# A nanobody against a HicB family antitoxin

The target is a type II toxin-antitoxin system HicB family antitoxin from Psychrilyobacter.

Target sequence: MKNIYIYPAIFSYANDNDDNDDILVEFPNLDGVFTFGTRPKEAYYKAKNCLESYLYRMEERGKIIPEPPKKNDIKLKENQVIEMIKVNMNLVRDEIHNKAV

Starting nanobody, numbered sequentially along the chain: QVQLQESGGGLVQAGGSLRLSCAASGTTSRIDMMGWYRQAPGKEREFVATININGRTVYADSVKGRFTISRDNAKNTVYLQMNSLKPEDTAVYYCAVDLRGLYIVDYWGQGTQVTVSS

This is the structural model for those sequences.
């Protein structure tokens, strides 16, 4: 069982959206895994939570977790950057078990 | 307690169009993200599209260019315009609400059936 996961996340900054600062975070190869934040720090922590939830669900269902894409295969637009998101699943599993049910 | 009322499903021939709507009631707070998921028989529920309160959208790859999500913030209503429908779009479509944008769907609709015949 793997304890440490590191996935690239693409942070897309708004270029003149109607409202301020929404940062879209998407995970390549993990379709439907995304979040929004209003600041980079918030977006990073939301992305980490999002990835943690995804990984926990995949482990609980016995599903094959897609490998992270190679960094060189990721094509970025002008308003995008990559951040690497590290997840420690020991902490995630411990937190969920401590909630009981 | 948020209630979700979906409408607009039905039977349509391939290449046709449908427009889904979902009205949320039972809250005075703004809803951060509204979206659509779908579930075909024998498959897991899968993401289709979402839109946040600021109008930012995300689409599943399988529907990009064919489906358009929009929302009316004054009515707490989300819409899904589905064009160029294919038989593989056949599914129960569920409205989803994430009140605070924490990547946790807080409320689900009961679902509306979309059937695309060839």
């Amino acid at each position: 069982m793997k304890n440490i996961y590191i996935y690239p996340a693409i942070f897309s900054y708004a270029n003149d959206n109607d409202d301020n600062d929404d940062i879209l975070v998407e995970f390549p190869n993990l379709d439907g895994v995304f979040t929004f934040g209003t600041r980079p720090k918030e977006a990073y922590y939301k992305a980490k939570n999002c990835l943690e939830s995804y990984l926990y669900r995949m482990e609980e269902r016995g599903k094959i977790i897609p490998e992270p894409p190679k960094k060189n295969d990721i094509k970025l637009k002008e308003n995008q950057v990559i951040e690497m998101i590290k997840v420690n699943m020991n902490l995630v599993r411990d937190e969920i078990h401590n909630k009981a049910v | 307690q948020v209630q979700l009322q979906e409408s607009g499903g039905g039977l349509v021939q391939a290449g046709g169009s449908l427009r889904l709507s979902c009205a949320a009631s039972g809250t005075t707070s703004r809803i951060d993200m509204m979206g659509w998921y779908r579930q075909a028989p024998g498959k897991e529920r899968e993401f289709v599209a979402t839109i946040n309160i600021n109008g930012r959208t995300v689409y599943a790859d399988s529907v990009k260019g064919r489906f358009t999500i929009s929302r009316d913030n004054a009515k707490n209503t989300v819409y899904l315009q589905m064009n160029s429908l294919k038989p593989e779009d056949t599914a129960v479509y569920y409205c989803a609400v994430d009140l605070r944008g924490l990547y946790i769907v807080d409320y689900w609709g009961q679902g509306t059936q979309v059937t695309v015949s060839s």

Every structure and binding outcome here is computed, and none has been measured.

## CDR3 and the target's strands

Trial 1 changes binder arginine 56 to methionine and tyrosine 103 to phenylalanine, and predicted affinity hardly moves. In CDR2, Met56 keeps the packing against target Asp22 and Phe36 but cannot make arginine's hydrogen bond to the Asp22 backbone. In CDR3, Phe103 loses the hydrogen bond to target Gly32 but stays against Val33 and Cys50 and reaches Arg57. New contacts, including a salt bridge from binder Asp32 to target Lys46, may offset the losses. Neither mutation is kept.

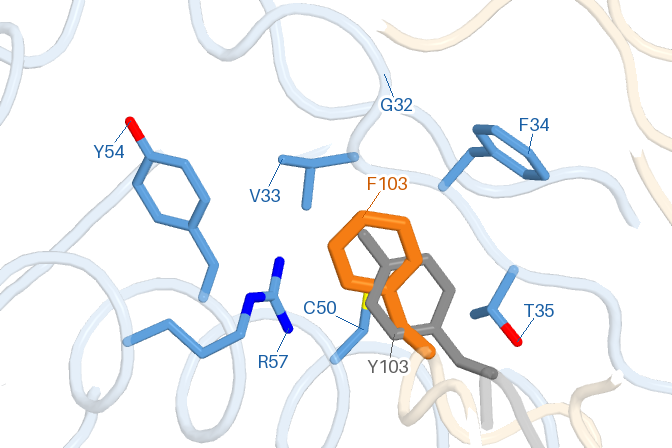
Tyrosine 103 to phenylalanine, with the old side chain in gray, the new one in orange and target residues, including Gly32, Val33 and Arg57, in blue. Throughout, dashed lines are the polar contacts of just the one model drawn; the discussion ignores those that don't recur across predictions.

Trial 2 changes leucine 102 to glycine, and what follows is a large predicted gain in binding. The leucine only grazes target Lys46, and the glycine has no stable contact. Around it, though, binder Gly101 gains a backbone hydrogen bond to target Thr35, and Tyr103 trades target Phe34 for the helix residues Ser53 and Tyr54. Glycine's small size and flexibility probably let CDR3 settle more closely. This becomes the best design so far.

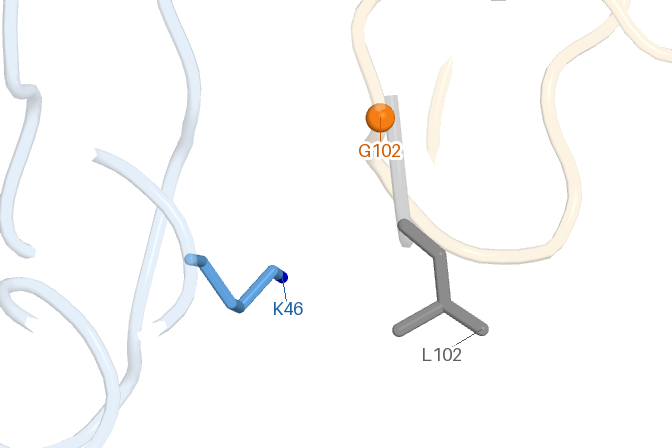
Leucine 102 to glycine, beside target Lys46.

Trial 3 applies valine 58 to isoleucine and leucine 99 to serine, and binding is expected to go down. Ile58 in CDR2 covers the same target residues as valine: Leu24, Phe34 and Phe36. Ser99 in CDR3 brushes target Lys46, where leucine had no lasting contact. Binder Gly102 gains a backbone hydrogen bond with target Phe34, but the Gly101 bond to Thr35 and the Tyr103 contact with Cys50 disappear. The pair is dropped.

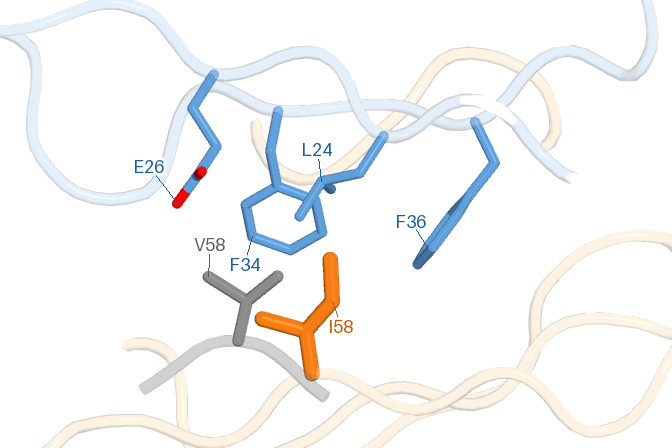
Valine 58 to isoleucine, with target Leu24, Glu26, Phe34 and Phe36.

Trial 4, arginine 100 to methionine in CDR3, is predicted to disfavor complex formation. Both side chains sit at the very edge of target Lys46. Binder Tyr103 picks up target Arg57, while framework Glu44 loses its salt bridge to target Arg61. The local contacts do not explain the decline, and arginine stays.

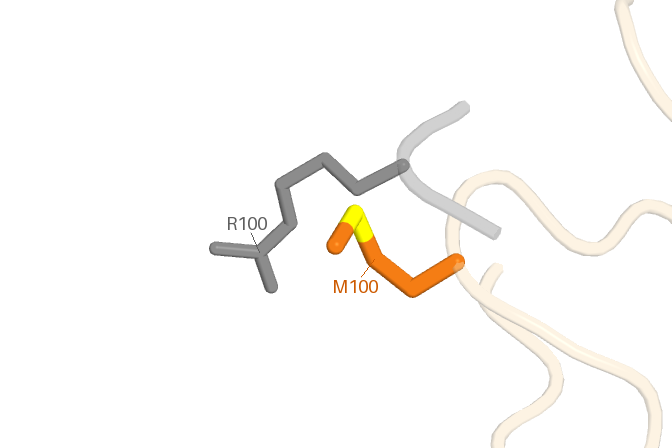
Arginine 100 to methionine, with no target residue close enough to be drawn.

Trial 5 takes valine 58 to isoleucine alone, and the model suggests this variant binds less tightly than the best design so far. It still rests on target Leu24, Phe34 and Phe36, but the nanobody shifts, breaking the links from its Glu44 to Arg61 and its Gly101 to Thr35. The extra carbon may be too much for this spot, which could also account for trial 3. Valine stays.

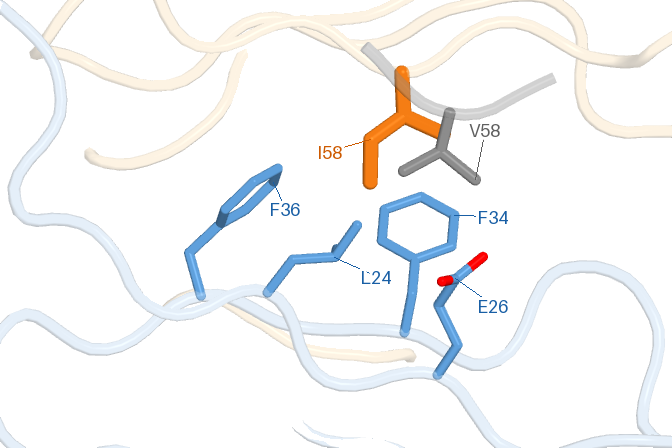
Valine 58 to isoleucine as a single mutation, facing target Leu24, Phe34 and Phe36.

Under the trial 6 mutations, asparagine 52 to threonine and tyrosine 103 to leucine, predicted affinity falls sharply. Asn52 in CDR2 had hydrogen-bonded to target Asp22 and leaned on Phe36, while Tyr103 had lain against Val33, Cys50, Ser53 and Tyr54. The variant cannot be placed reliably, so its contacts are unknown. A shorter polar group and a missing ring could each be costly, and both mutations are discarded.

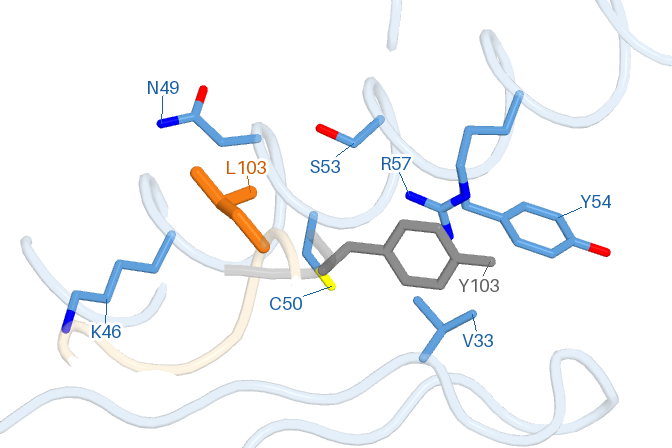
Tyrosine 103 to leucine, with target Val33, Cys50, Ser53 and Tyr54.

## Around target Phe34

Trial 7 changes threonine 50 to valine and aspartate 98 to leucine, and the modelled result is stronger binding. Val50 in CDR2 meets target Phe34 as threonine did, with a methyl replacing the hydroxyl. Leu98 in CDR3 just reaches the same ring, whereas aspartate had no steady partner. Binder Gly102 now bonds to the Phe34 backbone, Gly101 releases Thr35, and Tyr103 trades Cys50 for Arg57. Nonpolar surroundings plausibly suit Phe34, though neither mutation can be credited alone. Both enter the best design so far.

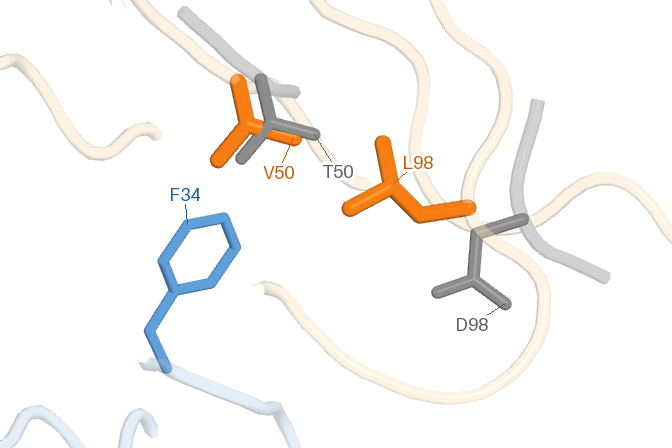
Threonine 50 to valine and aspartate 98 to leucine, around target Phe34.

Trial 8 applies glycine 102 to arginine, and computed binding goes down. The backbone hydrogen bond with target Phe34 is lost, and arginine merely skims Thr35 and Asn49. Binder Tyr103 and Ile104 leave target Ser53, and binder Asp61 comes near the like-charged target Asp31. As with the original leucine, a bulky side chain seems to hinder the loop's fit. Glycine stays.

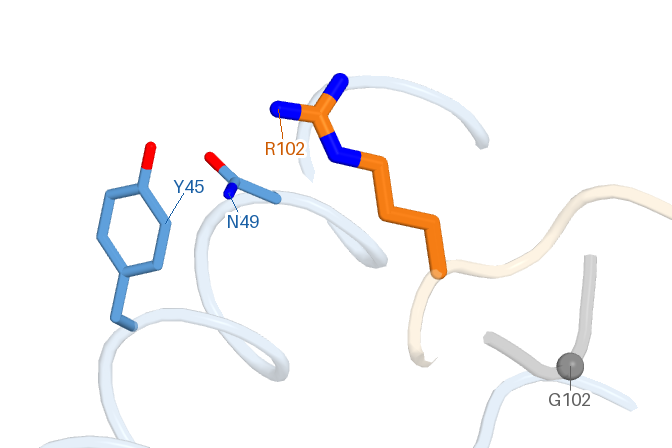
Glycine 102 to arginine near target Tyr45 and Asn49, with the old binder laid onto the new pose.

Trial 9, glycine 102 to aspartate with tyrosine 103 to phenylalanine, likely leaves complex formation about the same in the model. Asp102 gives up the backbone bond with target Phe34, but Phe103 takes it over, packing on Val33, Phe34, Cys50 and Tyr54. Binder Gly101 adds backbone bonds to target Thr35 and Phe36, while Ile104 leaves Ser53. The loop apparently accommodates a short side chain at 102 by rearranging, at least beside Phe103. Neither mutation is kept.

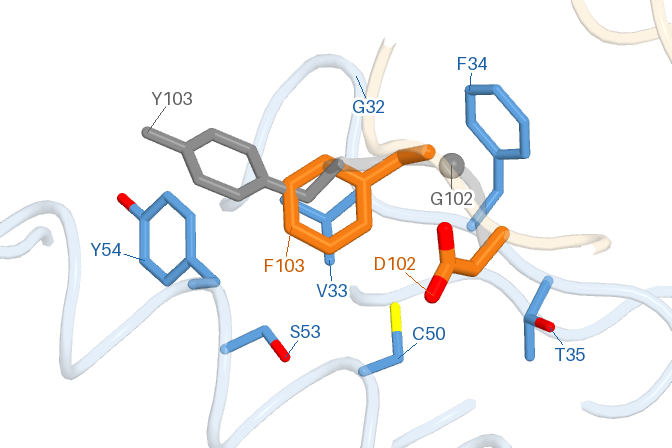
Glycine 102 to aspartate and tyrosine 103 to phenylalanine, with target Phe34, Thr35, Cys50 and Tyr54.

Trial 10 combines valine 50 to threonine with valine 58 to tyrosine, giving a variant predicted to bind less tightly than the best design so far. Thr50 still meets target Phe34, and Tyr58 keeps Leu24 and Phe34 while adding a hydrogen bond to Glu26. However, the pose shifts: binder Gly102 loses its backbone bond, Tyr103 slides from target Tyr54 and Arg57 to Asn49 and Cys50, and binder Glu46 approaches target Asp31. Bulk at 58 may again be responsible, though the restored hydroxyl could contribute. Both valines stay.

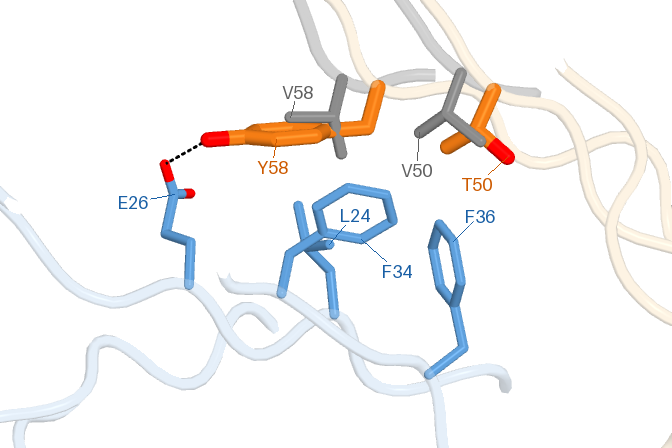
Valine 50 to threonine and valine 58 to tyrosine, with target Leu24, Glu26 and Phe34.

## The target's Asp22 loop and helix face

Under the trial 11 mutations, arginine 56 to leucine and isoleucine 104 to arginine, predicted affinity drops steeply. Arg56 had a salt bridge to target Asp22, a hydrogen bond to its backbone and packing on Phe36, whereas leucine scarcely reaches either residue. In CDR3, Ile104 had rested on target Ser53, and arginine finds no stable partner. Either loss could matter, and the pair is dropped.

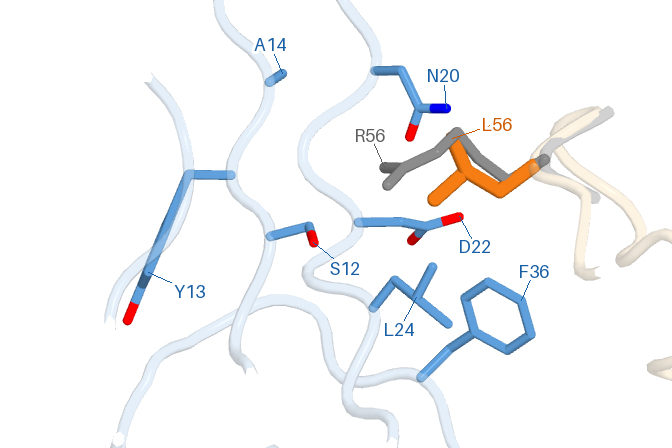
Arginine 56 to leucine, with target Asn20, Asp22 and Phe36.

Trial 12 changes only arginine 56 to proline, and what follows is a severe predicted loss of binding. Proline keeps contact with target Phe36 but offers Asp22 neither charge nor hydrogen bond. Binder Asn52 also loses Asp22, and Glu44 loses target Arg61. This suggests arginine anchors CDR2, although proline's rigid backbone may do additional harm. Arginine stays.

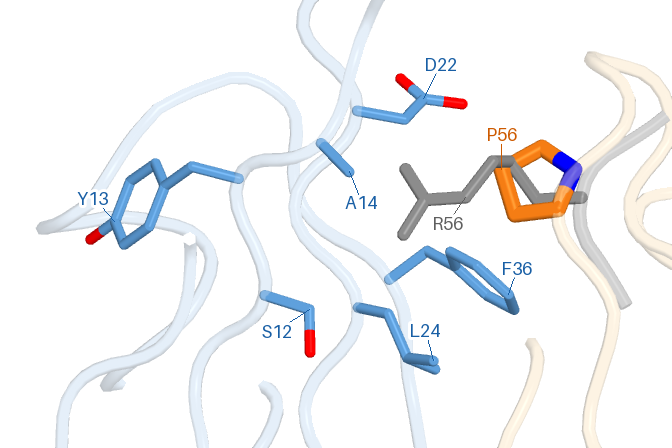
Arginine 56 to proline, with target Asp22, Leu24 and Phe36.

Trial 13 applies valine 50 to aspartate and tyrosine 103 to glutamate, and binding is expected to go far down. Val50 had packed on target Phe34, and Tyr103 on Ser53, Tyr54 and Arg57, with a backbone bond to Gly32. No trustworthy pose emerges for the variant. Burying carboxylates where nonpolar and aromatic groups sat is probably expensive, and neither is kept.

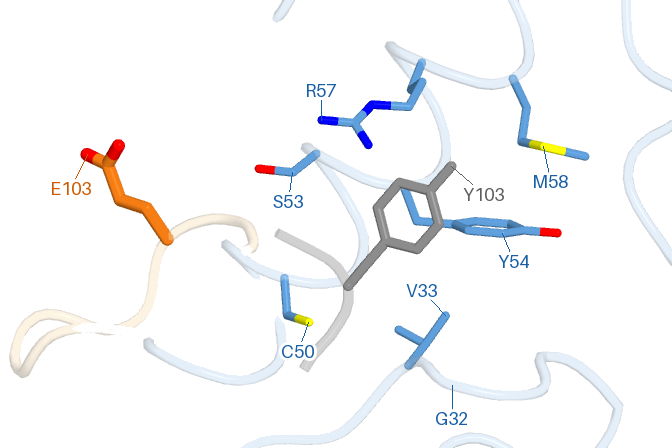
Tyrosine 103 to glutamate near target Ser53, Tyr54 and Arg57, with the variant laid onto the earlier design's pose.

Trial 14, valine 50 to alanine with tyrosine 103 to leucine, is predicted to disfavor complex formation. Ala50 still touches target Phe34, with less surface to offer. Leu103 packs on Cys50, Ser53 and Tyr54 but loses Arg57 and the backbone bond to Gly32, and binder Ile104 leaves Ser53. Both smaller side chains may underfill their sites, so the pair is discarded.

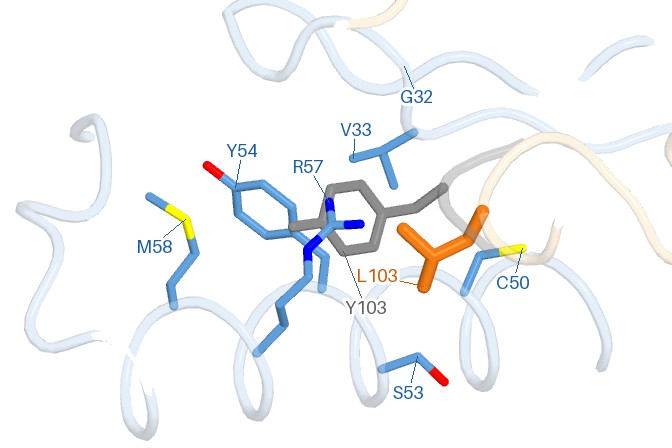
Tyrosine 103 to leucine, with target Gly32, Cys50, Tyr54 and Arg57.

Trial 15 combines leucine 99 to serine with arginine 100 to methionine, and this variant is predicted to bind much more tightly than the best design so far. Leu99 had no steady contact, but Ser99 makes a backbone hydrogen bond to target Lys46. Where arginine only brushed Thr35 and Lys46, Met100 makes a backbone bond to Thr35 and lies along Tyr45, Lys46 and Asn49.

An uncharged, flexible side chain plausibly suits a helix bearing a lysine. Yet these mutations appeared separately in the unfavorable trials 3 and 4, so the gain probably depends on their pairing, on Val50 and Leu98, or on both. This becomes the best design so far.

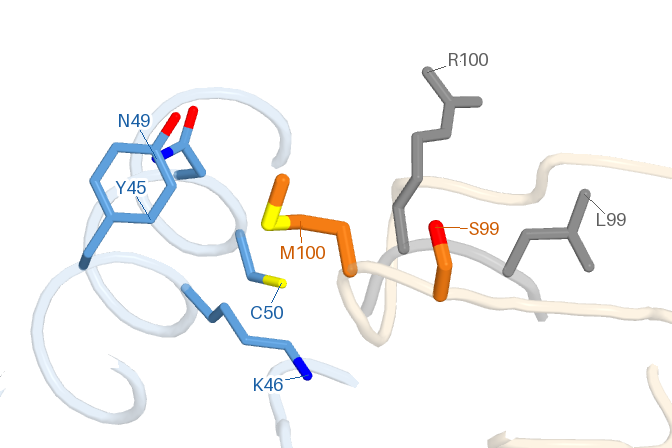
Leucine 99 to serine and arginine 100 to methionine, with target Tyr45, Lys46 and Asn49.

Under the trial 16 mutations, arginine 56 to phenylalanine and isoleucine 104 to alanine, modelled affinity falls a long way. Phe56 packs on target Asn20, Asp22 and Phe36 but cannot make arginine's polar bonds. Ile104 had covered target Asn49, Cys50 and Ser53, and alanine holds none of them. Both sides of the interface probably suffer, and neither mutation is kept.

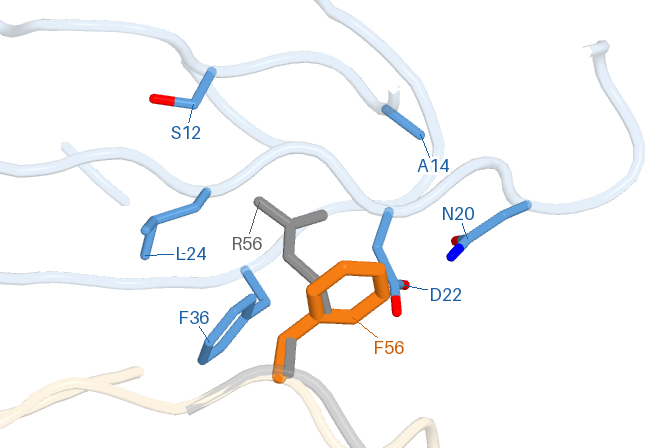
Arginine 56 to phenylalanine, with target Asn20, Asp22 and Phe36.

Trial 17 changes valine 58 to serine and isoleucine 104 to leucine, with no net effect predicted on binding. Ser58 exchanges packing on target Leu24 and Phe36 for a hydrogen bond to Glu26, perhaps an even trade. Leu104 covers Asn49, Cys50 and Ser53 just as isoleucine does. The best design so far stays unchanged.

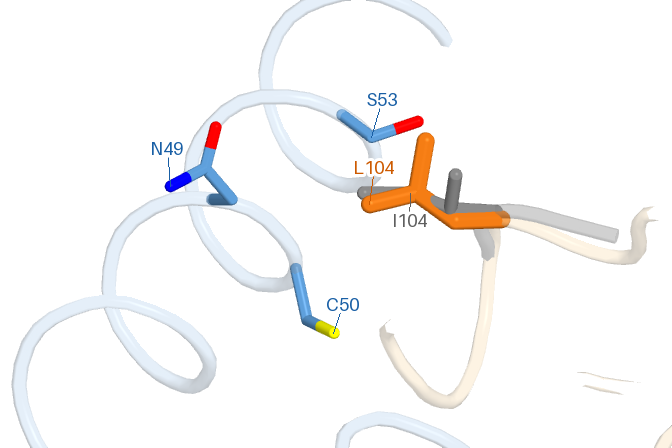
Isoleucine 104 to leucine, against target Asn49, Cys50 and Ser53.

Trial 18 applies methionine 33 to leucine and arginine 56 to tryptophan, and computed binding goes down sharply. Leu33 in CDR1 retains the contact with target Phe36. Trp56 spreads over target Ser12, Tyr13, Ala14, Asp22, Leu24 and Phe36 but makes no polar bond to Asp22. Binder Ser99 also loses target Lys46, and Met100 leaves Tyr45 and Asn49. Broader packing apparently cannot offset these losses, though Leu33 may share responsibility. The pair is dropped.

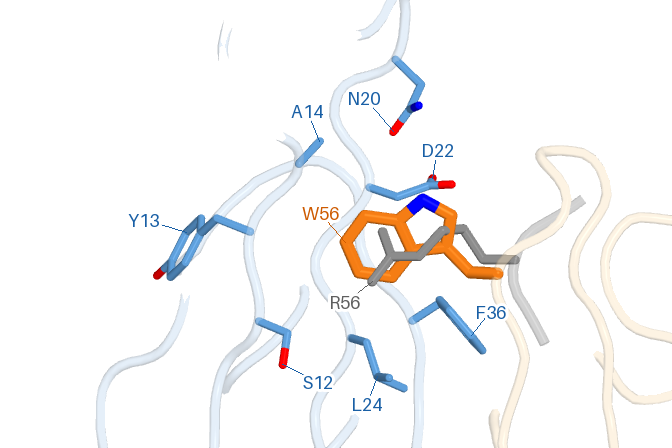
Arginine 56 to tryptophan, with target Ser12, Tyr13, Ala14, Asp22 and Phe36.

## The whole interface

The best design overall comes from trial 15 and carries Val50, Leu98, Ser99, Met100 and Gly102. It has a confidently modelled interface and is predicted to bind far better than the starting nanobody.

Final sequence: QVQLQESGGGLVQAGGSLRLSCAASGTTSRIDMMGWYRQAPGKEREFVAVININGRTVYADSVKGRFTISRDNAKNTVYLQMNSLKPEDTAVYYCAVLSMGGYIVDYWGQGTQVTVSS

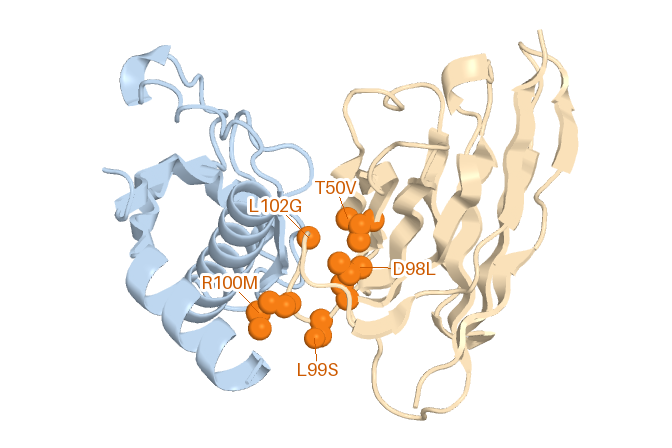
The final complex, with the target pale blue, the binder pale orange and side chains that differ from the start as orange spheres.

The predictions favor nonpolar cover for target Phe34 and Phe36, supplied by binder Met33, Phe47, Val50 and Val58. Position 58 does best small: serine is tolerated alongside Leu104, while variants with isoleucine or tyrosine fare worse. Target Asp22 is held by binder Asn52, Asn54 and Arg56. Arginine is the safest choice at 56, where only methionine, paired with Phe103 in the starting design, avoids a large predicted loss. Salt bridges from binder Asp32 to target Lys46, and Glu44 to Arg61 and Lys63, complete the polar contacts.

In CDR3, the predictions favor Ser99 and Met100 together, glycine at 102 for a close backbone approach to Phe34, an aromatic ring at 103, and isoleucine or leucine at 104 against the target helix. They argue against bulk at 58 or 102 and proline at 56, and, less firmly because those mutations came in pairs, against acidic residues at 50 and 103 or alanine and arginine at 104.